Design review: an antibody Fv against a Segatella nucleotidyltransferase domain-containing protein

A tryptophan flanked by acidic residues marked this largely helical site on a nucleotidyltransferase domain-containing protein from Segatella. All structures and binding outcomes here were computed, and none was measured.

Target sequence: MEKKQIIEAMHNRLHEIDPHAKAILFGSRARGTEHEGSDWDVLILLDKPKVTLQDYDKYSYPLRELGWDIDEIINPILFSKKEWEENHYTLFNHNINKEGIAIIKGVTKTTAQQLAYERTTRGRQPHNS

Starting Fv: VH: QVQLQQSDAELVKPGASVKISCKASGYTFTSYAMHWVKQKPEQGLEWIGYINPGDGTTKYNEKFKGKATLTADKSSSTAYMQLNSLTSEDSAVYFCKMHTGRYWGQGTTLTVSS VL: DIVMTQSQKFMSTSLGNRVSVTCKASQNVLGALAWFQQKPGQSPKTLIYSSNKRASGVPDRFTGSGSGTDFTLTINNVQSEDLAEYFCQQSLRTHWTFGGGTKLEIK

Modelled complex:
């Protein structure tokens, strides 16, 4: 099962739900330290003030259903962009900004680093880290 | 136990509309997509669309856009499919199916006859 | 759209035998493949999901195998109650598509 194809499947499912939602792969699958059976940890950033229970029904369950279909464990975690900014100093936020990979069509690492870079810094483009 | 109980068979005239129900029990209705599938006698299965009962999101097979309308009532744990402008080509058995698991509704036979 | 093809429309076997039903997808489905059993006059029942996982309550004589585009449902020790039509289905895309079915006859 190819990692790129699974990332594309998650992108396609999320795009069906909301073509404007942003998602970031994190954890061992983003770091490249995964083993067989490792979870797919996905941060979903919503452009709204606060995440609601309806947002979980809309964004979380469809990705979990995809996981069931392809025999992978997909763990979506939802934040609003505002809530994400309010948590910028947490270890969780730091790890995602350091190691996250954007879930978009045909992209693996550079776009995730650029997304994280744009939220925290100005100037230089991130390199493979 | 999971159960999907569909409404009774329908005999209707061409041009009419019908609304088929699928009452779910034994699981959290809002946590799984409900799919609808068409089967003509001695033929294969054809996907119509789904509804996410949690937020009402739907997706349709292009062939059935304008023909089928999917809705859900969270308070009664019931999914609905309305079929419009009926013709003899709509005569079939219609199933609801929970996205995960083994559970299909028992089927609702629709006969469109003048 | 992902086309699902079951090349054998009819198969005959005897009680106790092993039979294999095949299914081919027009593109890689990432193992998102299910097998359904439909007996005459009944609704379909899911036998296998995720290509090789048995649904709850399905006897272990039913096994799913294959990957990518080529999948097989194997029925070992065929029983009289296995008289049915068997369909494959992909669920990689929410637009589900189904194979044309394979009718199993028992002599």
């Amino acid at each position: 099962m190819e990692k790129k194809q699974i990332i594309e499947a998650m992108h396609n499912r999320l795009h069906e739900i909301d073509p404007h939602a942003k998602a970031i792969l994190f954890g061992s699958r983003a770091r490249g330290t995964e083993h067989e059976g490792s979870d797919w940890d996905v941060l979903i950033l919503l452009d709204k003030p606060k995440v609601t229970l309806q947002d979980y029904d809309k964004y979380s369950y469809p990705l979990r259903e995809l996981g069931w279909d392809i025999d992978e464990i997909i763990n979506p975690i939802l934040f609003s962009k505002k809530e994400w900014e309010e948590n910028h100093y947490t270890l969780f936020n730091h790890n995602i900004n350091k190691e996250g990979i954007a879930i978009i069509k045909g992209v693996t690492k550079t776009t995730a680093q650029q997304l994280a870079y744009e939220r925290t810094t100005r100037g230089r483009q991130p390199h493979n880290s | 136990q999971v159960q999907l109980q569909q409404s009774d068979a329908e005999l209707v005239k061409p041009g009419a509309s019908v609304k088929i129900s699928c009452k779910a029990s034994g699981y959290t209705f809002t946590s799984y997509a409900m799919h609808w599938v068409k089967q003509k006698p001695e033929q294969g299965l054809e996907w119509i669309g789904y509804i996410n009962p949690g937020d009402g999101t739907t997706k349709y097979n292009e062939k059935f856009k304008g023909k089928a309308t999917l809705t859900a009532d969270k308070s009664s744990s019931t999914a609905y499919m309305q079929l419009n402008s009926l013709t003899s080509e709509d005569s079939a058995v219609y199933f609801c199916k929970m996205h995960t698991g083994r559970y299909w509704g028992q089927g609702t036979t629709l006969t469109v006859s003048s | 759209d992902i086309v699902m093809t079951q090349s054998q429309k009819f198969m005959s076997t005897s009680l106790g035998n092993r039979v294999s039903v095949t299914c081919k997808a027009s593109q890689n489905v990432l193992g998102a493949l299910a097998w359904f059993q439909q007996k005459p006059g009944q609704s379909p029942k899911t036998l296998i999901y995720s290509s090789n996982k048995r649904a709850s309550g399905v006897p272990d004589r039913f096994t799913g195998s294959g990957s990518g585009t080529d999948f097989t449902l194997t029925i070992n020790n065929v029983q009289s109650e296995d008289l049915a039509e068997y369909f494959c289905q992909q669920s990689l895309r929410t637009h589900w598509t189904f194979g044309g079915g394979t009718k199993l006859e028992i002599k």

The tryptophan was Trp68, with Glu65, Asp69 and Asp71 nearby. Target residues carry no prefix, while H: and L: mark the binder's heavy and light chains, numbered sequentially rather than by an antibody scheme. Each round mutated the incumbent, the best design up to that point.

Round 1. H:H99E + H:T100G altered CDR-H3, where H:His99 lay against Glu65 and hydrogen-bonded to Asp69, and H:Thr100 rested on Trp68. The mutations were predicted to compromise affinity severely. The variant could not be placed reliably. A carboxylate facing acidic residues was a plausible cause, though glycine also removed the side chain that met Trp68.

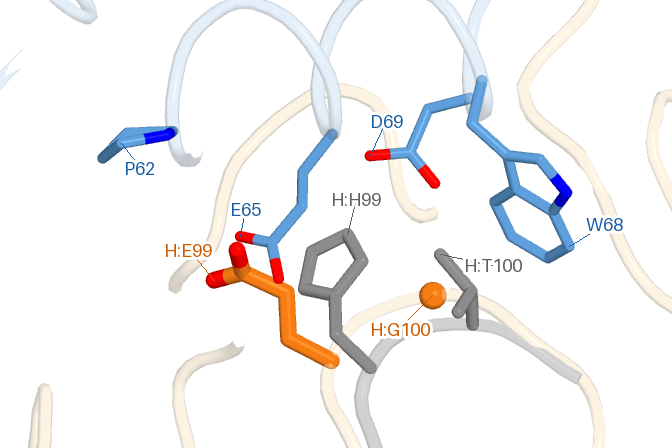
H:H99E + H:T100G laid onto the earlier pose near Glu65, Trp68 and Asp69, with old side chains gray, new ones orange and target residues blue. The close-ups each come from a single predicted structure, whose polar contacts are dashed; the text follows the consensus of the predictions, so the two can differ.

Round 2. H:D55S + L:S91R changed a CDR-H2 aspartate touching Lys58 and a CDR-L3 serine hydrogen-bonded to Asp69. The predicted outcome was an improvement, and both were carried forward. H:Ser55 touched Asp57 as well as Lys58, and L:Arg91 formed a salt bridge with Asp69. Either removing negative charge or adding positive charge could have suited this acidic surface.

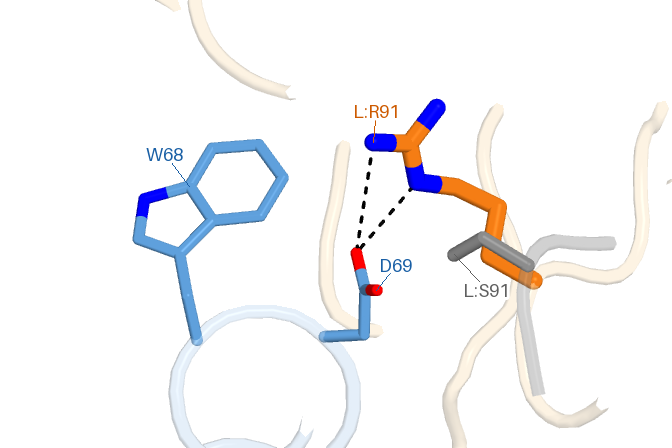
L:S91R beside Trp68 and Asp69.

Round 3. H:N52W + L:L30V replaced a CDR-H2 asparagine bonded to the Asp57 backbone and a CDR-L1 leucine against Gln5 and Ile6. The computed verdict was a worse binder, and the incumbent stayed. H:Trp52 covered Tyr61, Pro62 and Glu65 without the hydrogen bond, L:Val30 met Gln5 and Ile70, and H:Ser55 left Lys58. The bulky indole may have displaced its loop.

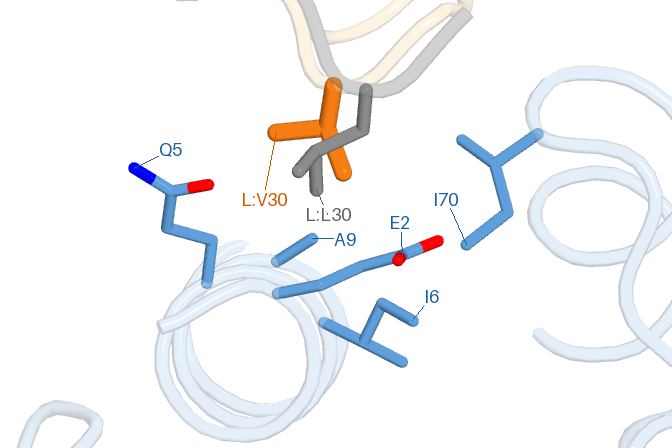
L:L30V among Gln5, Ile6, Ala9 and Ile70.

Round 4. H:H99Q + L:A32V changed the histidine contacting Glu65 and Asp69 and a CDR-L1 alanine against Asp69. Put simply, the pair was predicted to make the binder stick far more tightly, and it became the incumbent. H:Gln99 kept the Asp69 hydrogen bond and reached Trp68, while L:Val32 met Met1, Leu66 and Ile70. The pose shifted, bringing H:Tyr32 onto Trp68 and moving the H:Ala33 backbone bond from Glu65 to Tyr61. Better hydrophobic packing was a likely contributor, but neither mutation was tested alone.

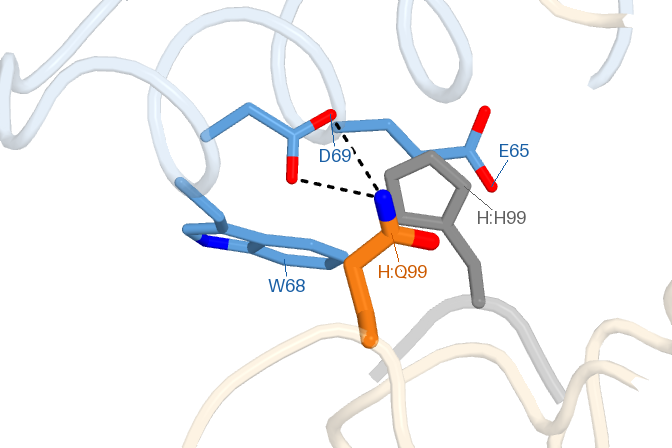
H:H99Q with Glu65, Trp68 and Asp69.

Round 5. H:Y32W + H:A33Y enlarged the CDR-H1 residues resting on Trp68 and Tyr61, respectively. Relative to the incumbent, the variant was predicted to bind worse, and it was dropped. Both contacts survived, H:Tyr33 bonded to the Asp57 backbone, and H:Lys59 gained a salt bridge with Glu16. These contacts did not explain the decline.

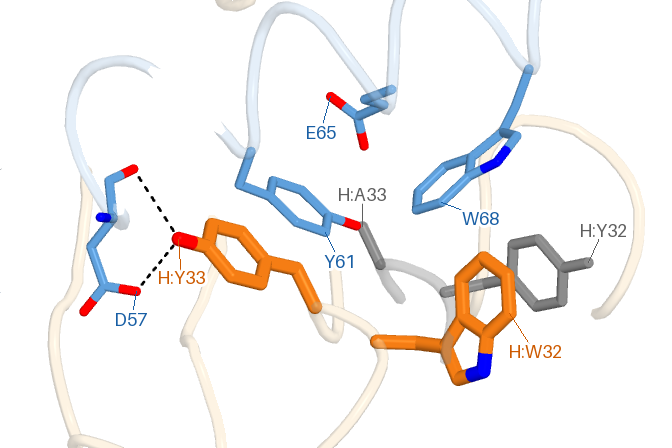
H:Y32W + H:A33Y near Asp57, Tyr61, Glu65 and Trp68.

Round 6. L:Y49V + L:K53R changed a framework tyrosine against Asp71 and a CDR-L2 lysine that paired with Asp71 and bonded to the Ile70 backbone. Modelled target engagement was reduced, so neither was kept. L:Arg53 added a salt bridge with Glu72, but L:Val49 only grazed Asp69, and H:Thr100 lost Trp68. The extra charge pairing perhaps could not make up for the missing ring.

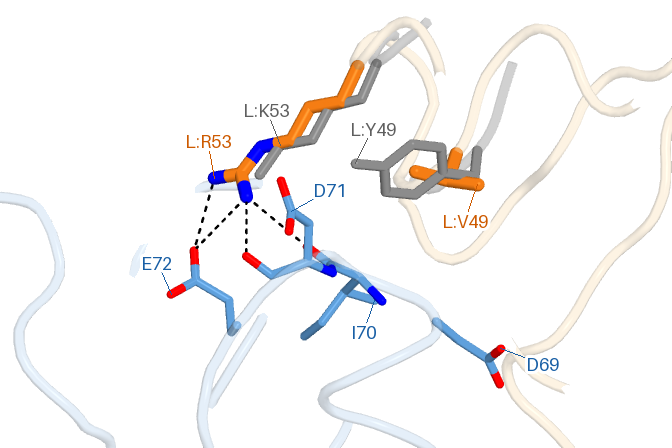
L:Y49V + L:K53R alongside Asp69, Ile70, Asp71 and Glu72.

Round 7. H:S31A + H:A33R replaced a CDR-H1 serine that brushed Trp68 and the alanine against Tyr61. The mutations compromised predicted affinity and were set aside. H:Ala31 made a backbone bond to Tyr61 and H:Arg33 a salt bridge with Glu65, but H:Asn52 left Tyr61, H:Thr57 left Asp57, and H:Gln99 lost its Asp69 bond. As with tyrosine, a large side chain at H:33 may have been hard to accommodate.

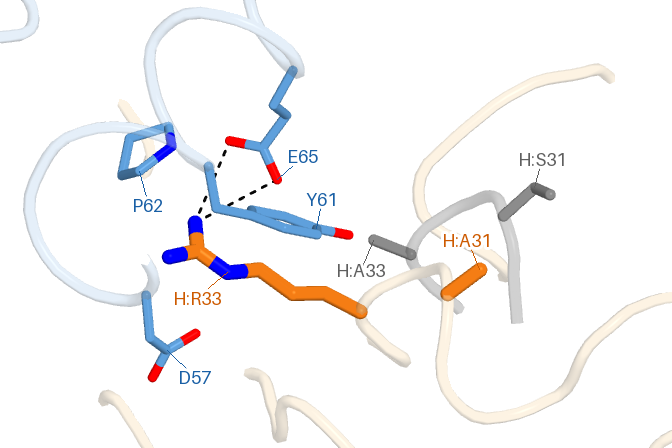
H:S31A + H:A33R near Asp57, Tyr61, Pro62 and Glu65.

Round 8. L:S50D + L:R93P changed a CDR-L2 serine against Ile70 and a CDR-L3 arginine that bonded to Asn12 and touched Glu16. The computed outcome was a steep decline, and the incumbent stood. No dependable binding geometry emerged. Aspartate may have been repelled by Asp69 and Asp71, while proline removed the arginine's hydrogen-bonding groups and could have distorted the loop.

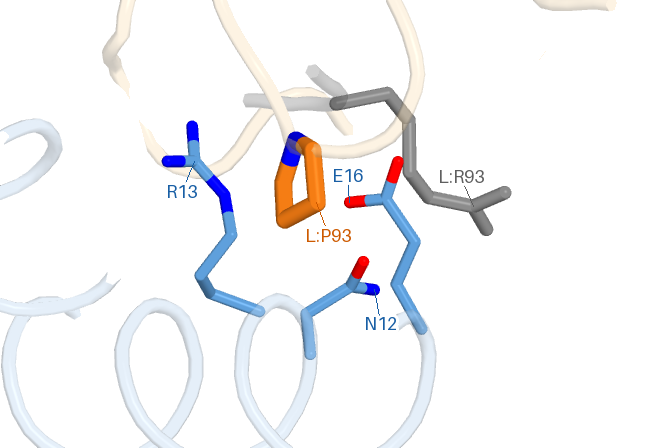
L:R93P laid onto the earlier pose beside Asn12, Arg13 and Glu16.

Round 9. L:L30H + L:V32L altered the leucine now lying on Glu8 and Ala9 and the valine against Met1, Leu66 and Ile70. The prediction was a much worse binder, which was discarded. Its position on the target was uncertain. Leucine may have overfilled the valine's space, or polar histidine may have been a poor substitute at L:30.

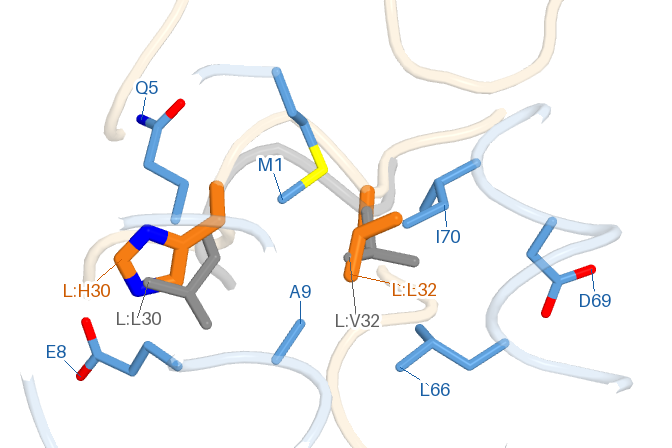
L:L30H + L:V32L near Met1, Glu8, Ala9, Leu66 and Ile70.

Round 10. L:L30F + L:S50G changed the same leucine on Glu8 and Ala9 and the serine against Ile70. In short, the binder was expected to hold less tightly, and the incumbent remained. L:Phe30 extended to Asn12 and L:Gly50 bonded to Asp69 backbone to backbone, but L:Val32 lost Met1 and L:Lys53 lost its Asp71 salt bridge. Those losses possibly outweighed the gains.

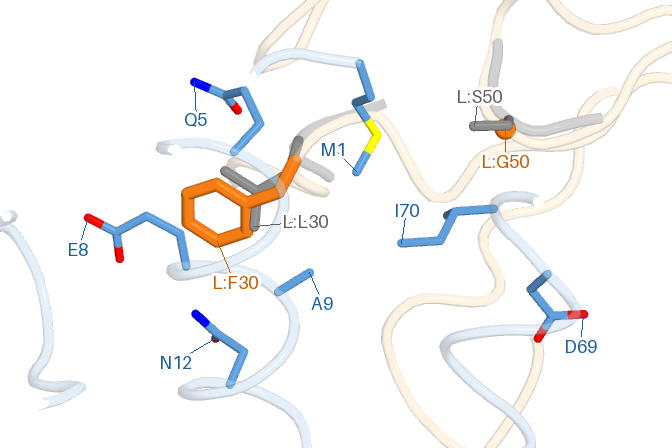
L:L30F + L:S50G with Glu8, Ala9, Asn12, Asp69 and Ile70.

Round 11. L:Y49R + L:R93N replaced the tyrosine against Asp71 and the arginine contacting Asn12 and Glu16. Compared with the incumbent, this variant had weaker predicted binding and went no further. L:Arg49 formed a salt bridge with Asp71, but L:Asn93 only skimmed Arg13 and Glu16, and L:Val32 lost Leu66. Losing the aromatic ring, the Asn12 bond or both could have accounted for the result.

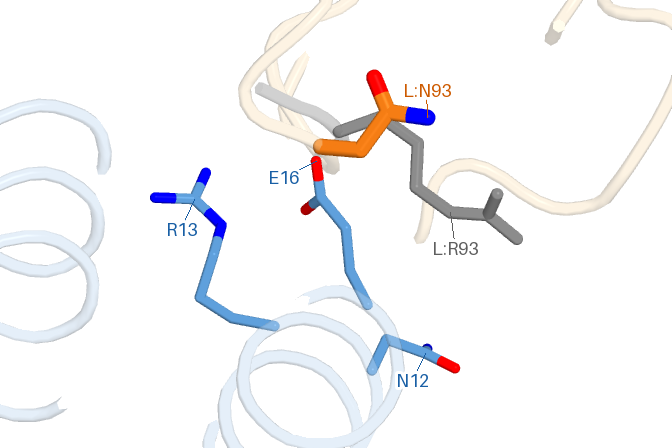
L:R93N beside Asn12, Arg13 and Glu16.

Round 12. H:N52I + L:R91S changed the asparagine that bonded to Asp57 and touched Tyr61, and reverted the arginine paired with Asp69. Predicted engagement improved, and this became the incumbent. H:Ile52 lay against Asp57 and Tyr61, while L:Ser91 hydrogen-bonded to Asp69 and kept the backbone bond to Arg13. New hydrogen bonds joined H:His35 to Glu65, L:Tyr49 to Asp71 and the L:Arg93 backbone to Arg13. Isoleucine may have offered useful packing without tryptophan's bulk. The L:91 salt bridge appeared dispensable here, though the reversion's own effect was not isolated.

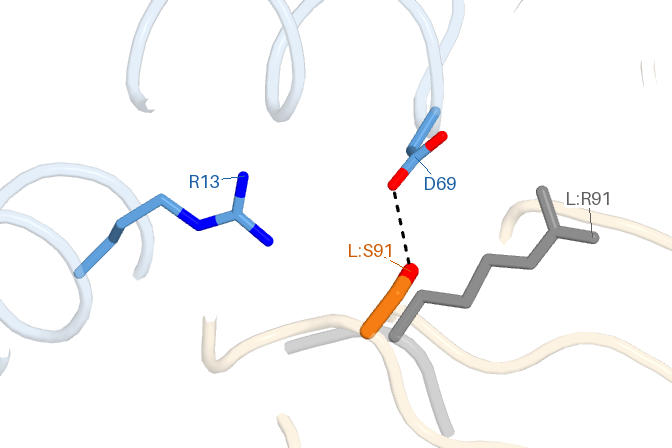
L:R91S with Arg13 and Asp69.

Round 13. H:R102S + L:T94K changed a CDR-H3 arginine at the fringe of Trp68 and Asp71, and a CDR-L3 threonine that touched Arg13 and bonded to Glu16 through side chain and backbone. The pair was predicted to compromise affinity heavily and was dropped. H:Ser102 made no lasting contact, while L:Lys94 reached Pro62 but lost the side-chain bond to Glu16. The bonds gained by L:Tyr49 and L:Arg93 also disappeared. Lysine may have fitted poorly beside the positive Arg13, although the heavy-chain mutation could have contributed.

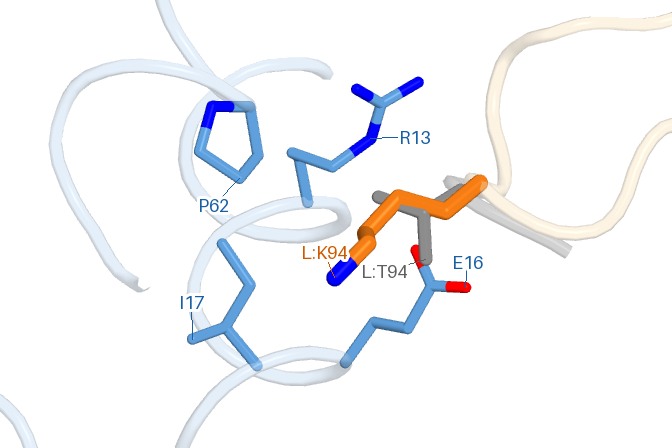
L:T94K among Arg13, Glu16, Ile17 and Pro62.

Round 14. H:I52D + H:T57Y replaced the isoleucine against Asp57 and Tyr61 and a CDR-H2 threonine hydrogen-bonded to Asp57. The modelled outcome was a large decline, leaving the incumbent in place. H:Asp52 retained only Tyr61, H:Tyr57 found no stable partner, H:Ala33 lost Tyr61, and H:His35 lost Glu65. Placing a carboxylate near Asp57 while removing the threonine's bond probably unsettled this side of the interface.

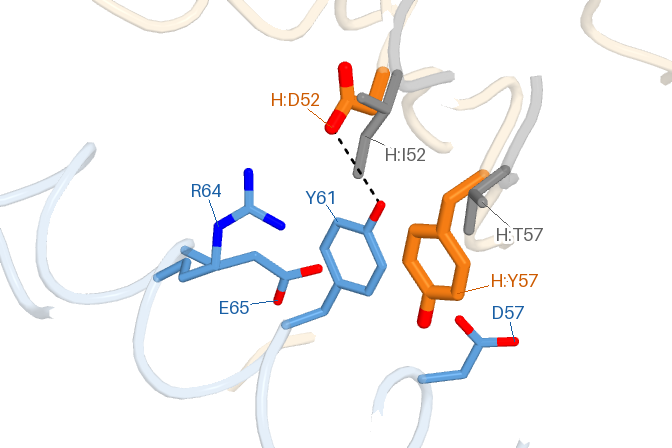
H:I52D + H:T57Y near Asp57, Tyr61, Arg64 and Glu65, with the old binder laid onto the new pose.

Round 15. L:G31R + L:Y49F changed a CDR-L1 glycine with no persistent contact and the tyrosine that touched and hydrogen-bonded to Asp71. This was predicted to be a roughly neutral change, and the incumbent was retained. L:Arg31 reached Met1, and L:Phe49 stayed against Asp71 without the bond. Alongside the valine and arginine variants, this suggested that the ring mattered more than its hydroxyl, unless L:Arg31 offset a loss.

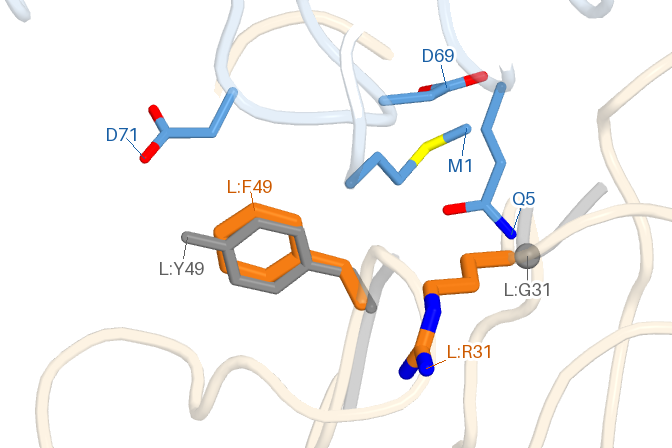
L:G31R + L:Y49F near Met1, Gln5, Asp69 and Asp71.

The best design came from round 12 and carried H:N52I + H:D55S + H:H99Q + L:A32V. It was predicted to bind far better than the start, with a confidently modelled interface.

Final Fv: VH: QVQLQQSDAELVKPGASVKISCKASGYTFTSYAMHWVKQKPEQGLEWIGYIIPGSGTTKYNEKFKGKATLTADKSSSTAYMQLNSLTSEDSAVYFCKMQTGRYWGQGTTLTVSS VL: DIVMTQSQKFMSTSLGNRVSVTCKASQNVLGVLAWFQQKPGQSPKTLIYSSNKRASGVPDRFTGSGSGTDFTLTINNVQSEDLAEYFCQQSLRTHWTFGGGTKLEIK

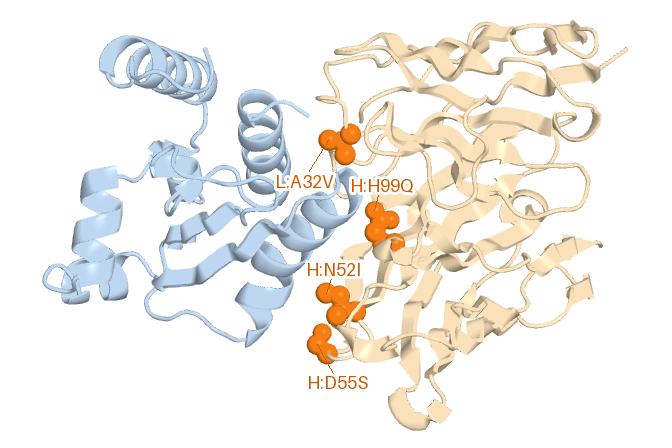
The final complex, with the target pale blue, the binder pale orange and side chains that differ from the start as orange spheres.

Because mutations came in pairs, preferences at single positions remained inferences. The predictions favored compact hydrophobic side chains: valine at L:32 against Leu66 and Ile70, isoleucine at H:52 and alanine at H:33 against Tyr61, and leucine at L:30 over Glu8 and Ala9. They also favored tyrosine at H:32 on Trp68 and an aromatic ring at L:49 beside Asp71.

The acidic residues were mostly met by neutral polar groups: H:Ser55 and H:Thr57 at Asp57, H:His35 and H:Gln99 at Glu65, L:Ser91 at Asp69 and L:Thr94 at Glu16. L:Lys53 paired with Asp71, L:Arg93 bonded to Asn12, and the CDR-L3 backbone held Arg13 and Glu16.

The predictions argued against new carboxylates at H:52, H:99 or L:50, proline at L:93, lysine at L:94, and extra bulk at H:33, H:52 or L:32. They also gave little reason to trade existing packing for another salt bridge.